# Mutating a nanobody against GpW

The target is GpW from Burkholderiales, possibly a single domain of the protein. The site is a largely helical surface mixing hydrophobic and polar side chains.

Target sequence: MAGITLETAQAQLTLYLSAEAKVLSGQSYEIAGRKWTRANLAEIQAGIDLWNNRVKQLTERAAGRGRARTVVVAG

Starting nanobody: EVQLVESGGGLVQTGGSLRLSCTASGSISIFLLMGWYRQVPGTQYELVAGIVITDEKIYEDSVKGRFTISRDNAKNTLYLQMNSLKPEDTGMYYCAGRSSGGRPRSWGQGTQVTVSS

Numbering is sequential along each chain and follows no antibody scheme. Initially, the binder's L32 in CDR1 rests against target L17 and N52. CDR2 lies along target Q10, T14, L17, S18 and K22, while R98 in CDR3 meets target E20 and I48. All structures and binding outcomes here are computer predictions, not measurements.

Every mutation is in the binder, and each design is built from and compared with the incumbent, the best design so far.

1. What happens to binding with E56Y and R98K? It likely stays put, and the starting design remains the incumbent. In CDR2, tyrosine lies against target T14 as glutamate does. Lysine keeps the salt bridge to target E20 but loses I48. The pose shifts, and new backbone hydrogen bonds from binder G101 and G102 to target D49 and E20 may compensate.

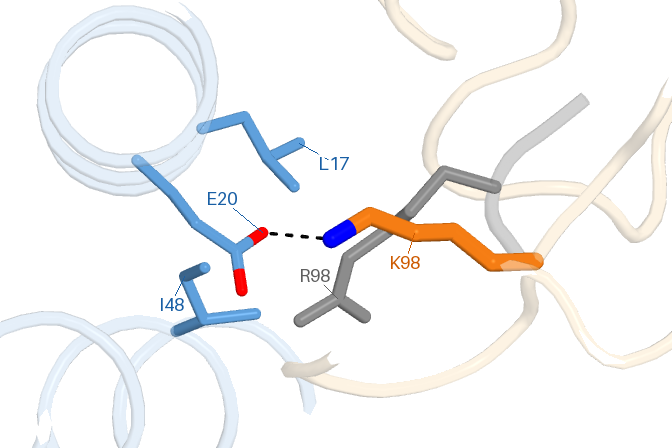
R98K is shown with the old side chain gray, the new one orange, and target L17, E20 and I48 blue. Only one of the repeated predictions is pictured each time, with dashes for its possible hydrogen bonds; the discussion ignores those that don't recur across predictions.

2. Is binding preserved with E56D? It is predicted to be preserved and improved, making this the incumbent. The shorter acid still touches target T14 and adds a hydrogen bond to it, perhaps because its carboxylate sits better beside the hydroxyl. Binder R105 also gains a salt bridge to target E20.

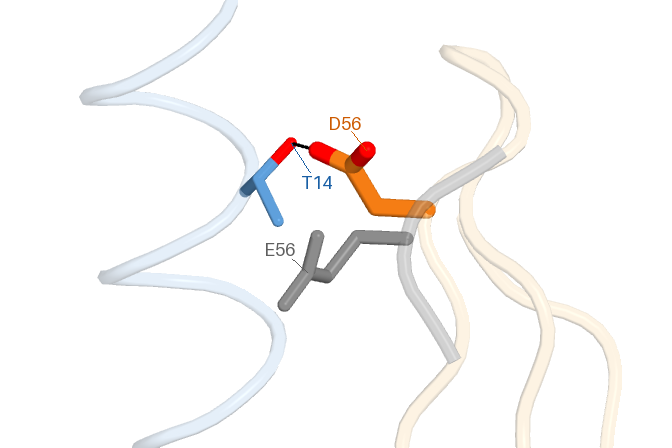
E56D is shown beside target T14.

3. Does G101L make this a weaker binder? Yes, it is predicted to be weaker, so glycine stays. This CDR3 position has no steady contact beforehand, and leucine only grazes target D49, while binder R105 loses its bridge to target E20. The loop may need flexibility that leucine restricts.

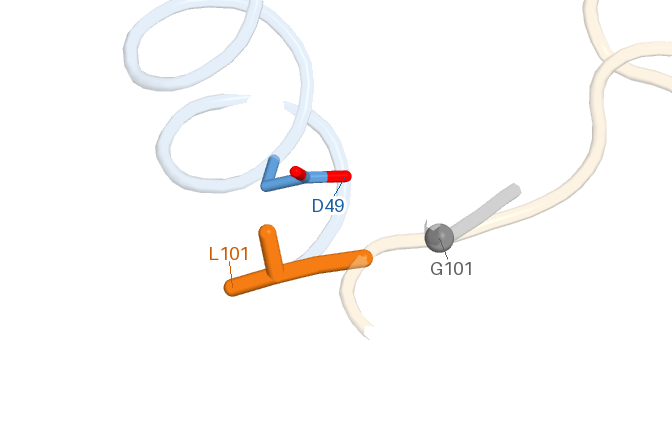
G101L is shown with target D49.

4. For binding, is I30S an upgrade or a downgrade? Neither: it is a predicted sideways move, and the incumbent stands. Neither side chain at this CDR1 position holds a steady target contact, which may explain why a small polar residue can replace a hydrophobic one.

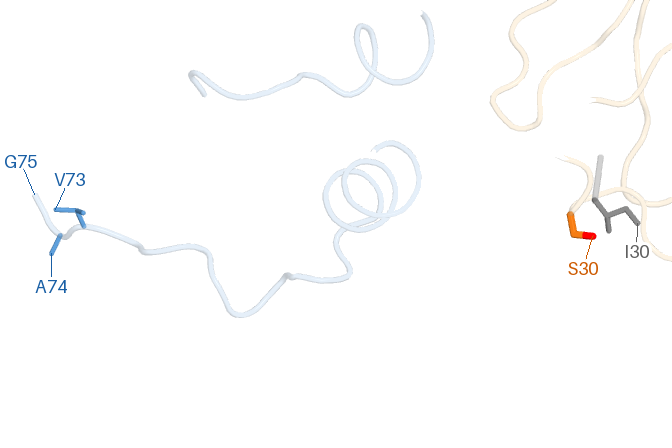
I30S appears with target V73, A74 and G75.

5. What is the impact of L32M on binding strength? Predicted strength decreases, and leucine stays. Methionine keeps target L17 and N52 and reaches L13 and I48 too, but binder R105 loses its bridge to target E20. That loss, or the cost of ordering a flexible chain, may outweigh the wider contact.

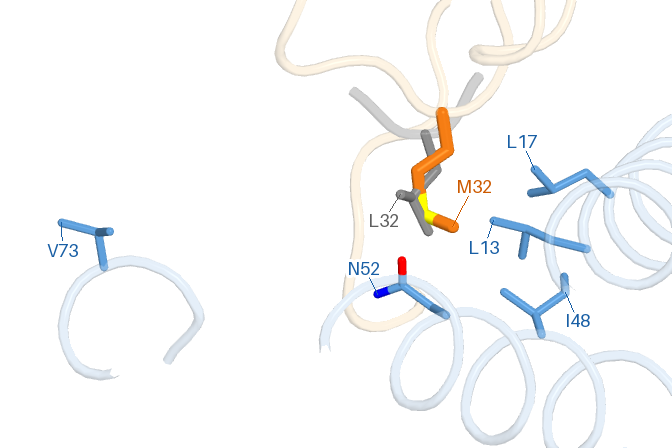
L32M appears with target L13, L17, I48 and N52.

6. Does the design with T54Y and G101H gain or lose affinity? Neither: computed affinity is about unchanged, and the pair is not kept. In CDR2, threonine touches target Q10, whereas tyrosine also reaches L13 and hydrogen-bonds to the Q10 backbone and T14. Histidine finds no steady partner. The added contacts do not explain the flat result.

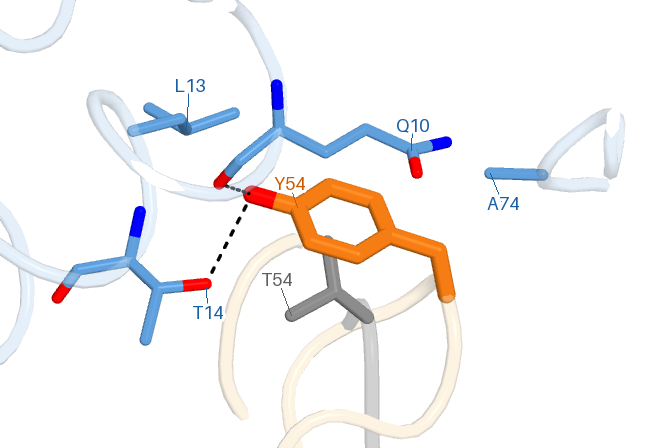
T54Y is shown with target Q10, L13 and T14.

7. What happens to binding with S27R and L32Y? It likely drops sharply, and both are discarded. In the incumbent's CDR1, S27 has no steady contact and L32 meets target L17 and N52. The variant cannot be placed reliably, so crowding by tyrosine is only a possibility.

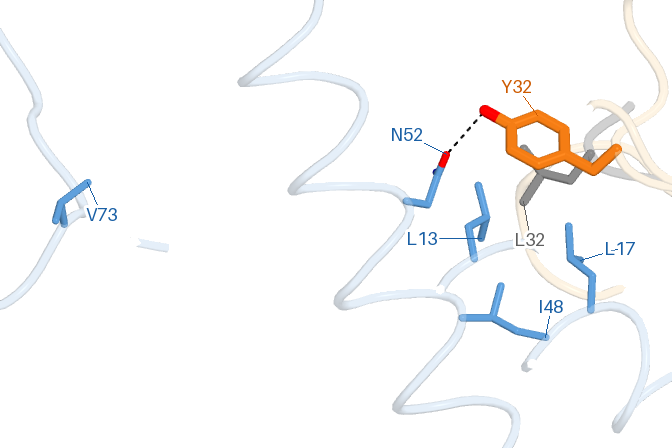
L32Y is shown with target L13, L17, I48 and N52.

8. Is binding preserved with L32Y and S100L? No, predicted binding is greatly reduced, and the incumbent stands. Beforehand, S100 in CDR3 only brushes target N52, which binder L32 also contacts. Again no trustworthy pose emerges. The shared L32Y is the natural suspect, though neither design isolates it.

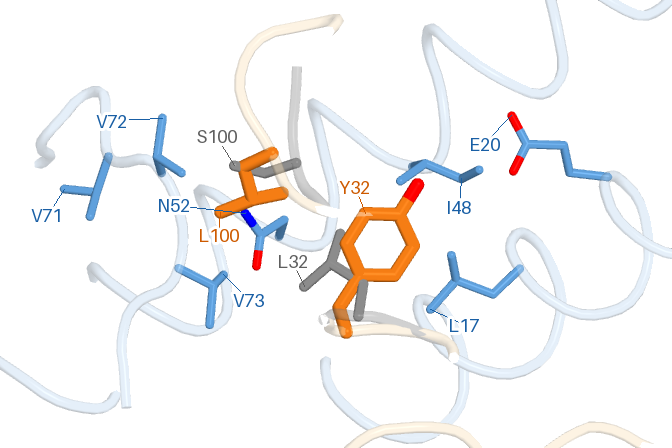
L32Y and S100L are laid onto the earlier design's pose, with target L17, E20, I48 and N52.

9. Do I30T and L33N make this a weaker binder? Yes, it is predicted to be far weaker, and neither is kept. Position 30 still lacks a steady contact. In CDR1, L33 lightly touches target L17 and A21, while asparagine presses against L17 and hydrogen-bonds to its backbone and to E20. Contacts also form elsewhere, but burying a polar amide may cost more than these repay.

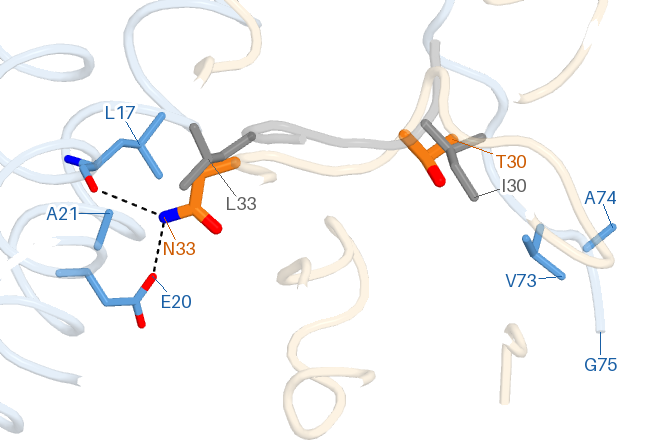
L33N and I30T appear with target L17, E20, A21 and V73 to G75.

10. Is S100L an upgrade or a downgrade for binding? It is a predicted downgrade, so serine stays. Both side chains merely skim target N52, so the contacts offer no explanation. The loss is milder than in design 8, suggesting that L32Y adds harm there.

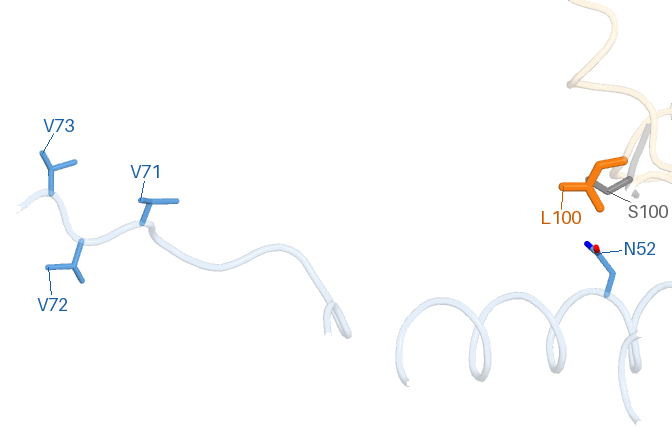
S100L appears with target N52 and V71 to V73.

11. How do G102R and R105Y affect binding strength? Modelled strength increases, and this becomes the incumbent. In CDR3, position 102 has no steady contact either way. Tyrosine trades the salt bridge to target E20 for packing against it, and keeps L24. Binder L33 settles against target L17, and framework Y37 meets target S25 and hydrogen-bonds to the A21 backbone. The ring may seat this edge better, but the mutations share the credit.

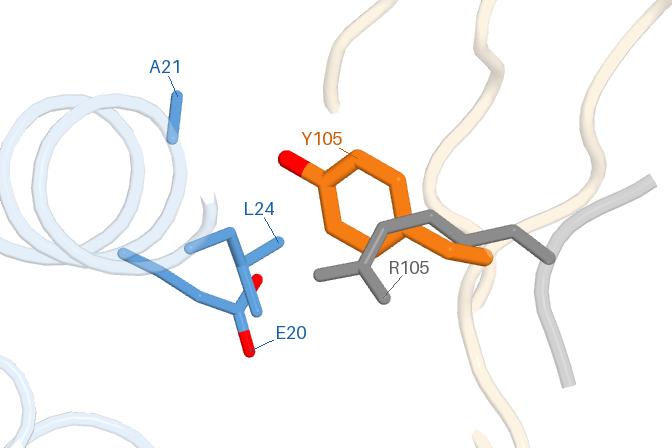
R105Y is shown with target E20, A21 and L24.

12. Does the design with T54M and Y105D gain or lose affinity? It loses predicted affinity and is dropped. Methionine extends from target Q10 to A11 and T14, but aspartate gives up E20 and L24, plausibly repelled by the glutamate. The pose shifts, and binder L33 and Y37 lose their recently gained contacts.

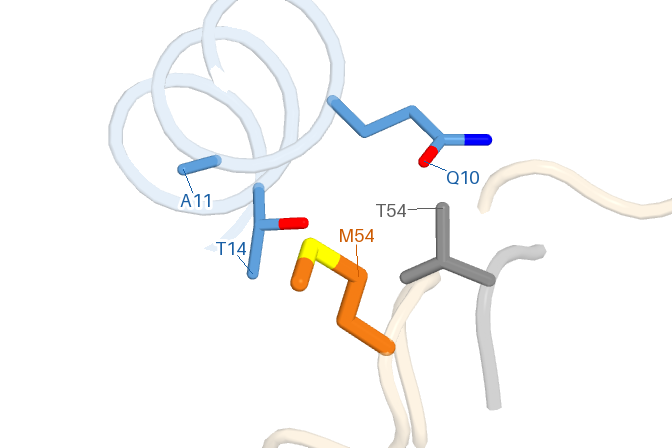
T54M is shown with target Q10, A11 and T14.

13. What happens to binding with D56Y and R98T? It likely goes down, so the incumbent stands. Tyrosine touches target T14 without aspartate's hydrogen bond. Threonine, short and neutral, loses the salt bridge to target E20 and the contact with I48. Since design 1 tolerates Y56 alongside lysine, the missing positive charge is a plausible cause.

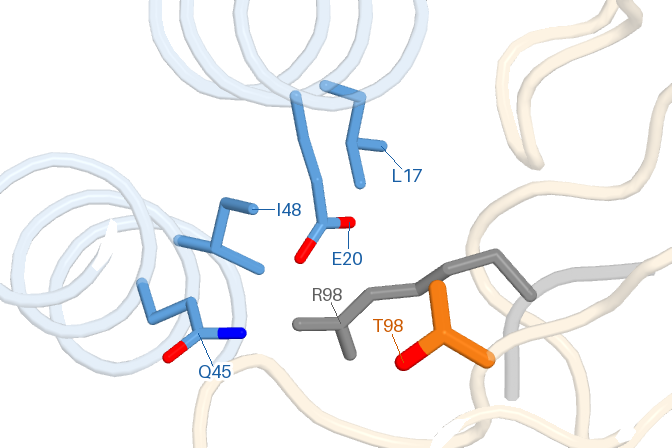
R98T appears with target L17, E20, Q45 and I48.

14. Is binding preserved with L32Q? No, it is predicted to fall, and leucine stays. Glutamine retains target L17 but loses N52. Its polar amide is probably a poorer neighbour for the hydrophobic L17.

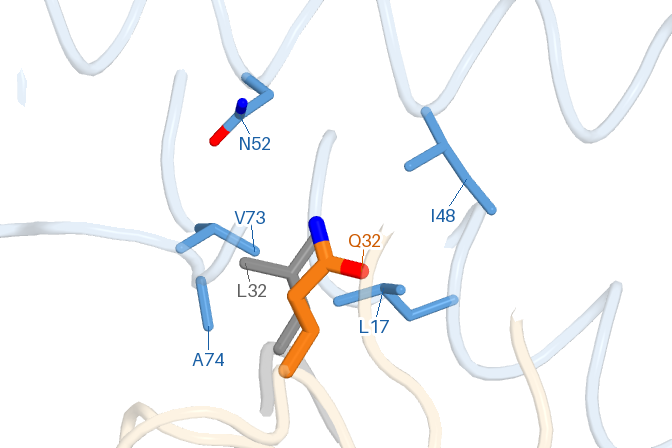
L32Q appears with target L17, I48 and N52.

15. Does L32F make this a weaker binder? Yes, it is modelled as much weaker and is discarded. Phenylalanine meets the same target L17 and N52, while framework E60 loses a hydrogen bond to target Q27. These contacts hardly explain so large a loss; the rigid ring may simply fit badly.

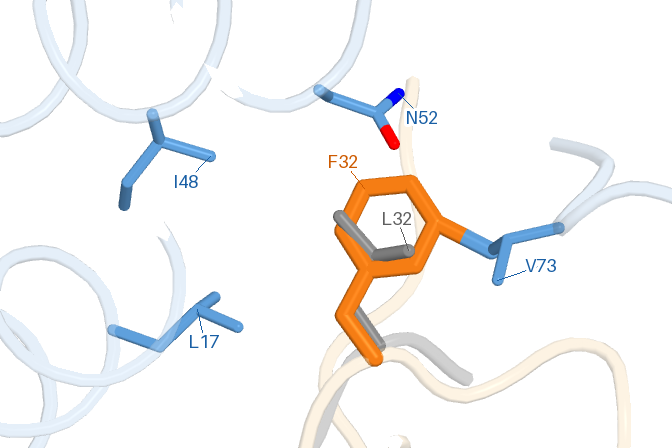
L32F is shown with target L17, I48, N52 and V73.

16. Are L32W and I58E together an upgrade or a downgrade? They are a large predicted downgrade, and neither is kept. In the incumbent, L32 meets target L17 and N52, and I58 in CDR2 rests on target S18. The variant has no dependable pose. Tryptophan fits the pattern of troublesome rings at 32, though the new charge may also contribute.

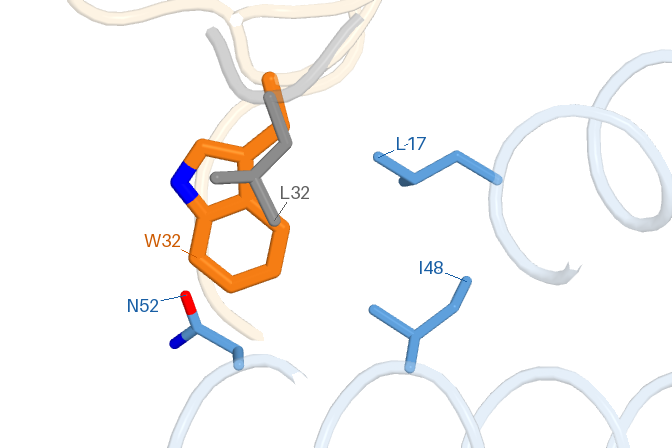
L32W is shown with target L17, I48 and N52.

17. What is the impact of L33F and T54F on binding strength? Predicted strength increases, giving a new incumbent. F33 keeps target A21 but gives up L17. F54 keeps target Q10 and adds L13 and V55, hydrophobic partners well suited to a phenyl ring. Covering them may drive the gain, although neither mutation is tested alone.

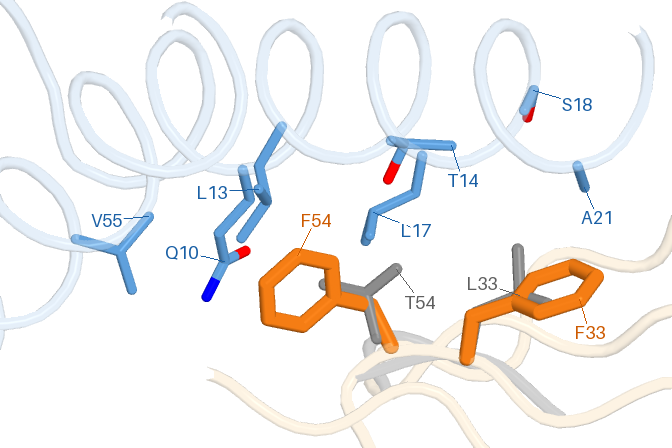
T54F and L33F appear with target Q10, L13, L17, A21 and V55.

18. Does the design with F33L and F54G gain or lose affinity? It loses computed affinity, so both phenylalanines stay. Leucine regains target L17 alongside A21, but glycine abandons Q10, L13 and V55. Binder E60 also loses a salt bridge to target K22. The result is consistent with a useful ring at 54.

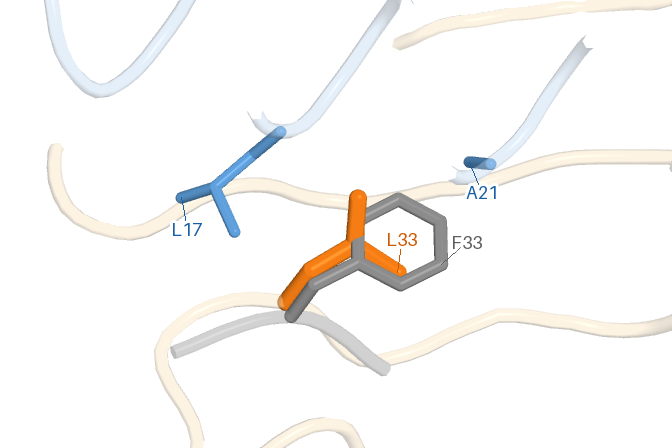
F33L is shown with target L17 and A21.

19. What happens to binding with F54S and Y105N? It likely goes down, and the incumbent stands. Serine keeps target Q10 but loses L13 and V55, while asparagine leaves target E20 and scarcely reaches L24. Binder D56 regains its hydrogen bond to target T14 and binder V52 meets target L17, apparently too little to replace both rings.

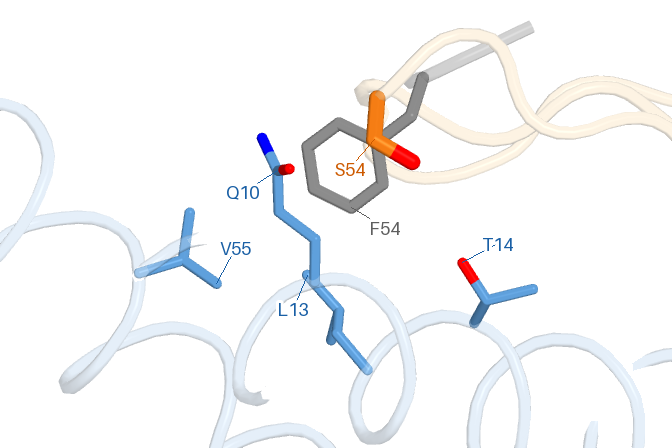
F54S is shown with target Q10, L13, T14 and V55.

The best overall is design 17, carrying L33F, T54F, E56D, G102R and R105Y. It is predicted to bind far better than the start, with moderate confidence in its modelled interface.

Final nanobody: EVQLVESGGGLVQTGGSLRLSCTASGSISIFLFMGWYRQVPGTQYELVAGIVIFDDKIYEDSVKGRFTISRDNAKNTLYLQMNSLKPEDTGMYYCAGRSSGRRPYSWGQGTQVTVSS

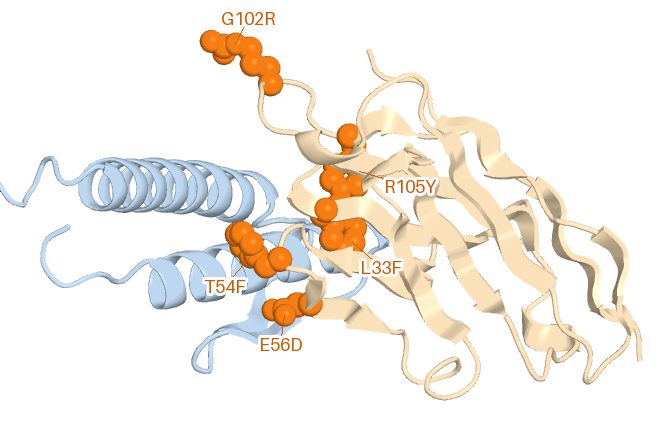
The final complex shows the target in pale blue, the binder in pale orange, and side chains that differ from the start as orange spheres.

Against this target, the predictions favor leucine at binder position 32, beside target L17 and N52, and a long positive side chain at 98 to pair with target E20. Aspartate is preferred to glutamate at 56, next to target T14. Around these, they favor aromatic residues: F33 on target A21, F54 on target Q10, L13 and V55, and Y105 on target E20 and L24. Each ring arrives with another mutation, so its own contribution is inferred. Binder V52 and I58 cover target T14 and S18, while framework Y37, L47 and E60 extend the interface over target A21, K22, S25 and Q27.

The predictions disfavor every replacement tried at binder position 32, especially rings, as well as leucine at 100 or 101. Paired mutations also caution against asparagine at 33, threonine at 98, glycine or serine at 54, and small polar residues at 105. Side chains that match the local shape and polarity appear to matter more than extra contacts alone.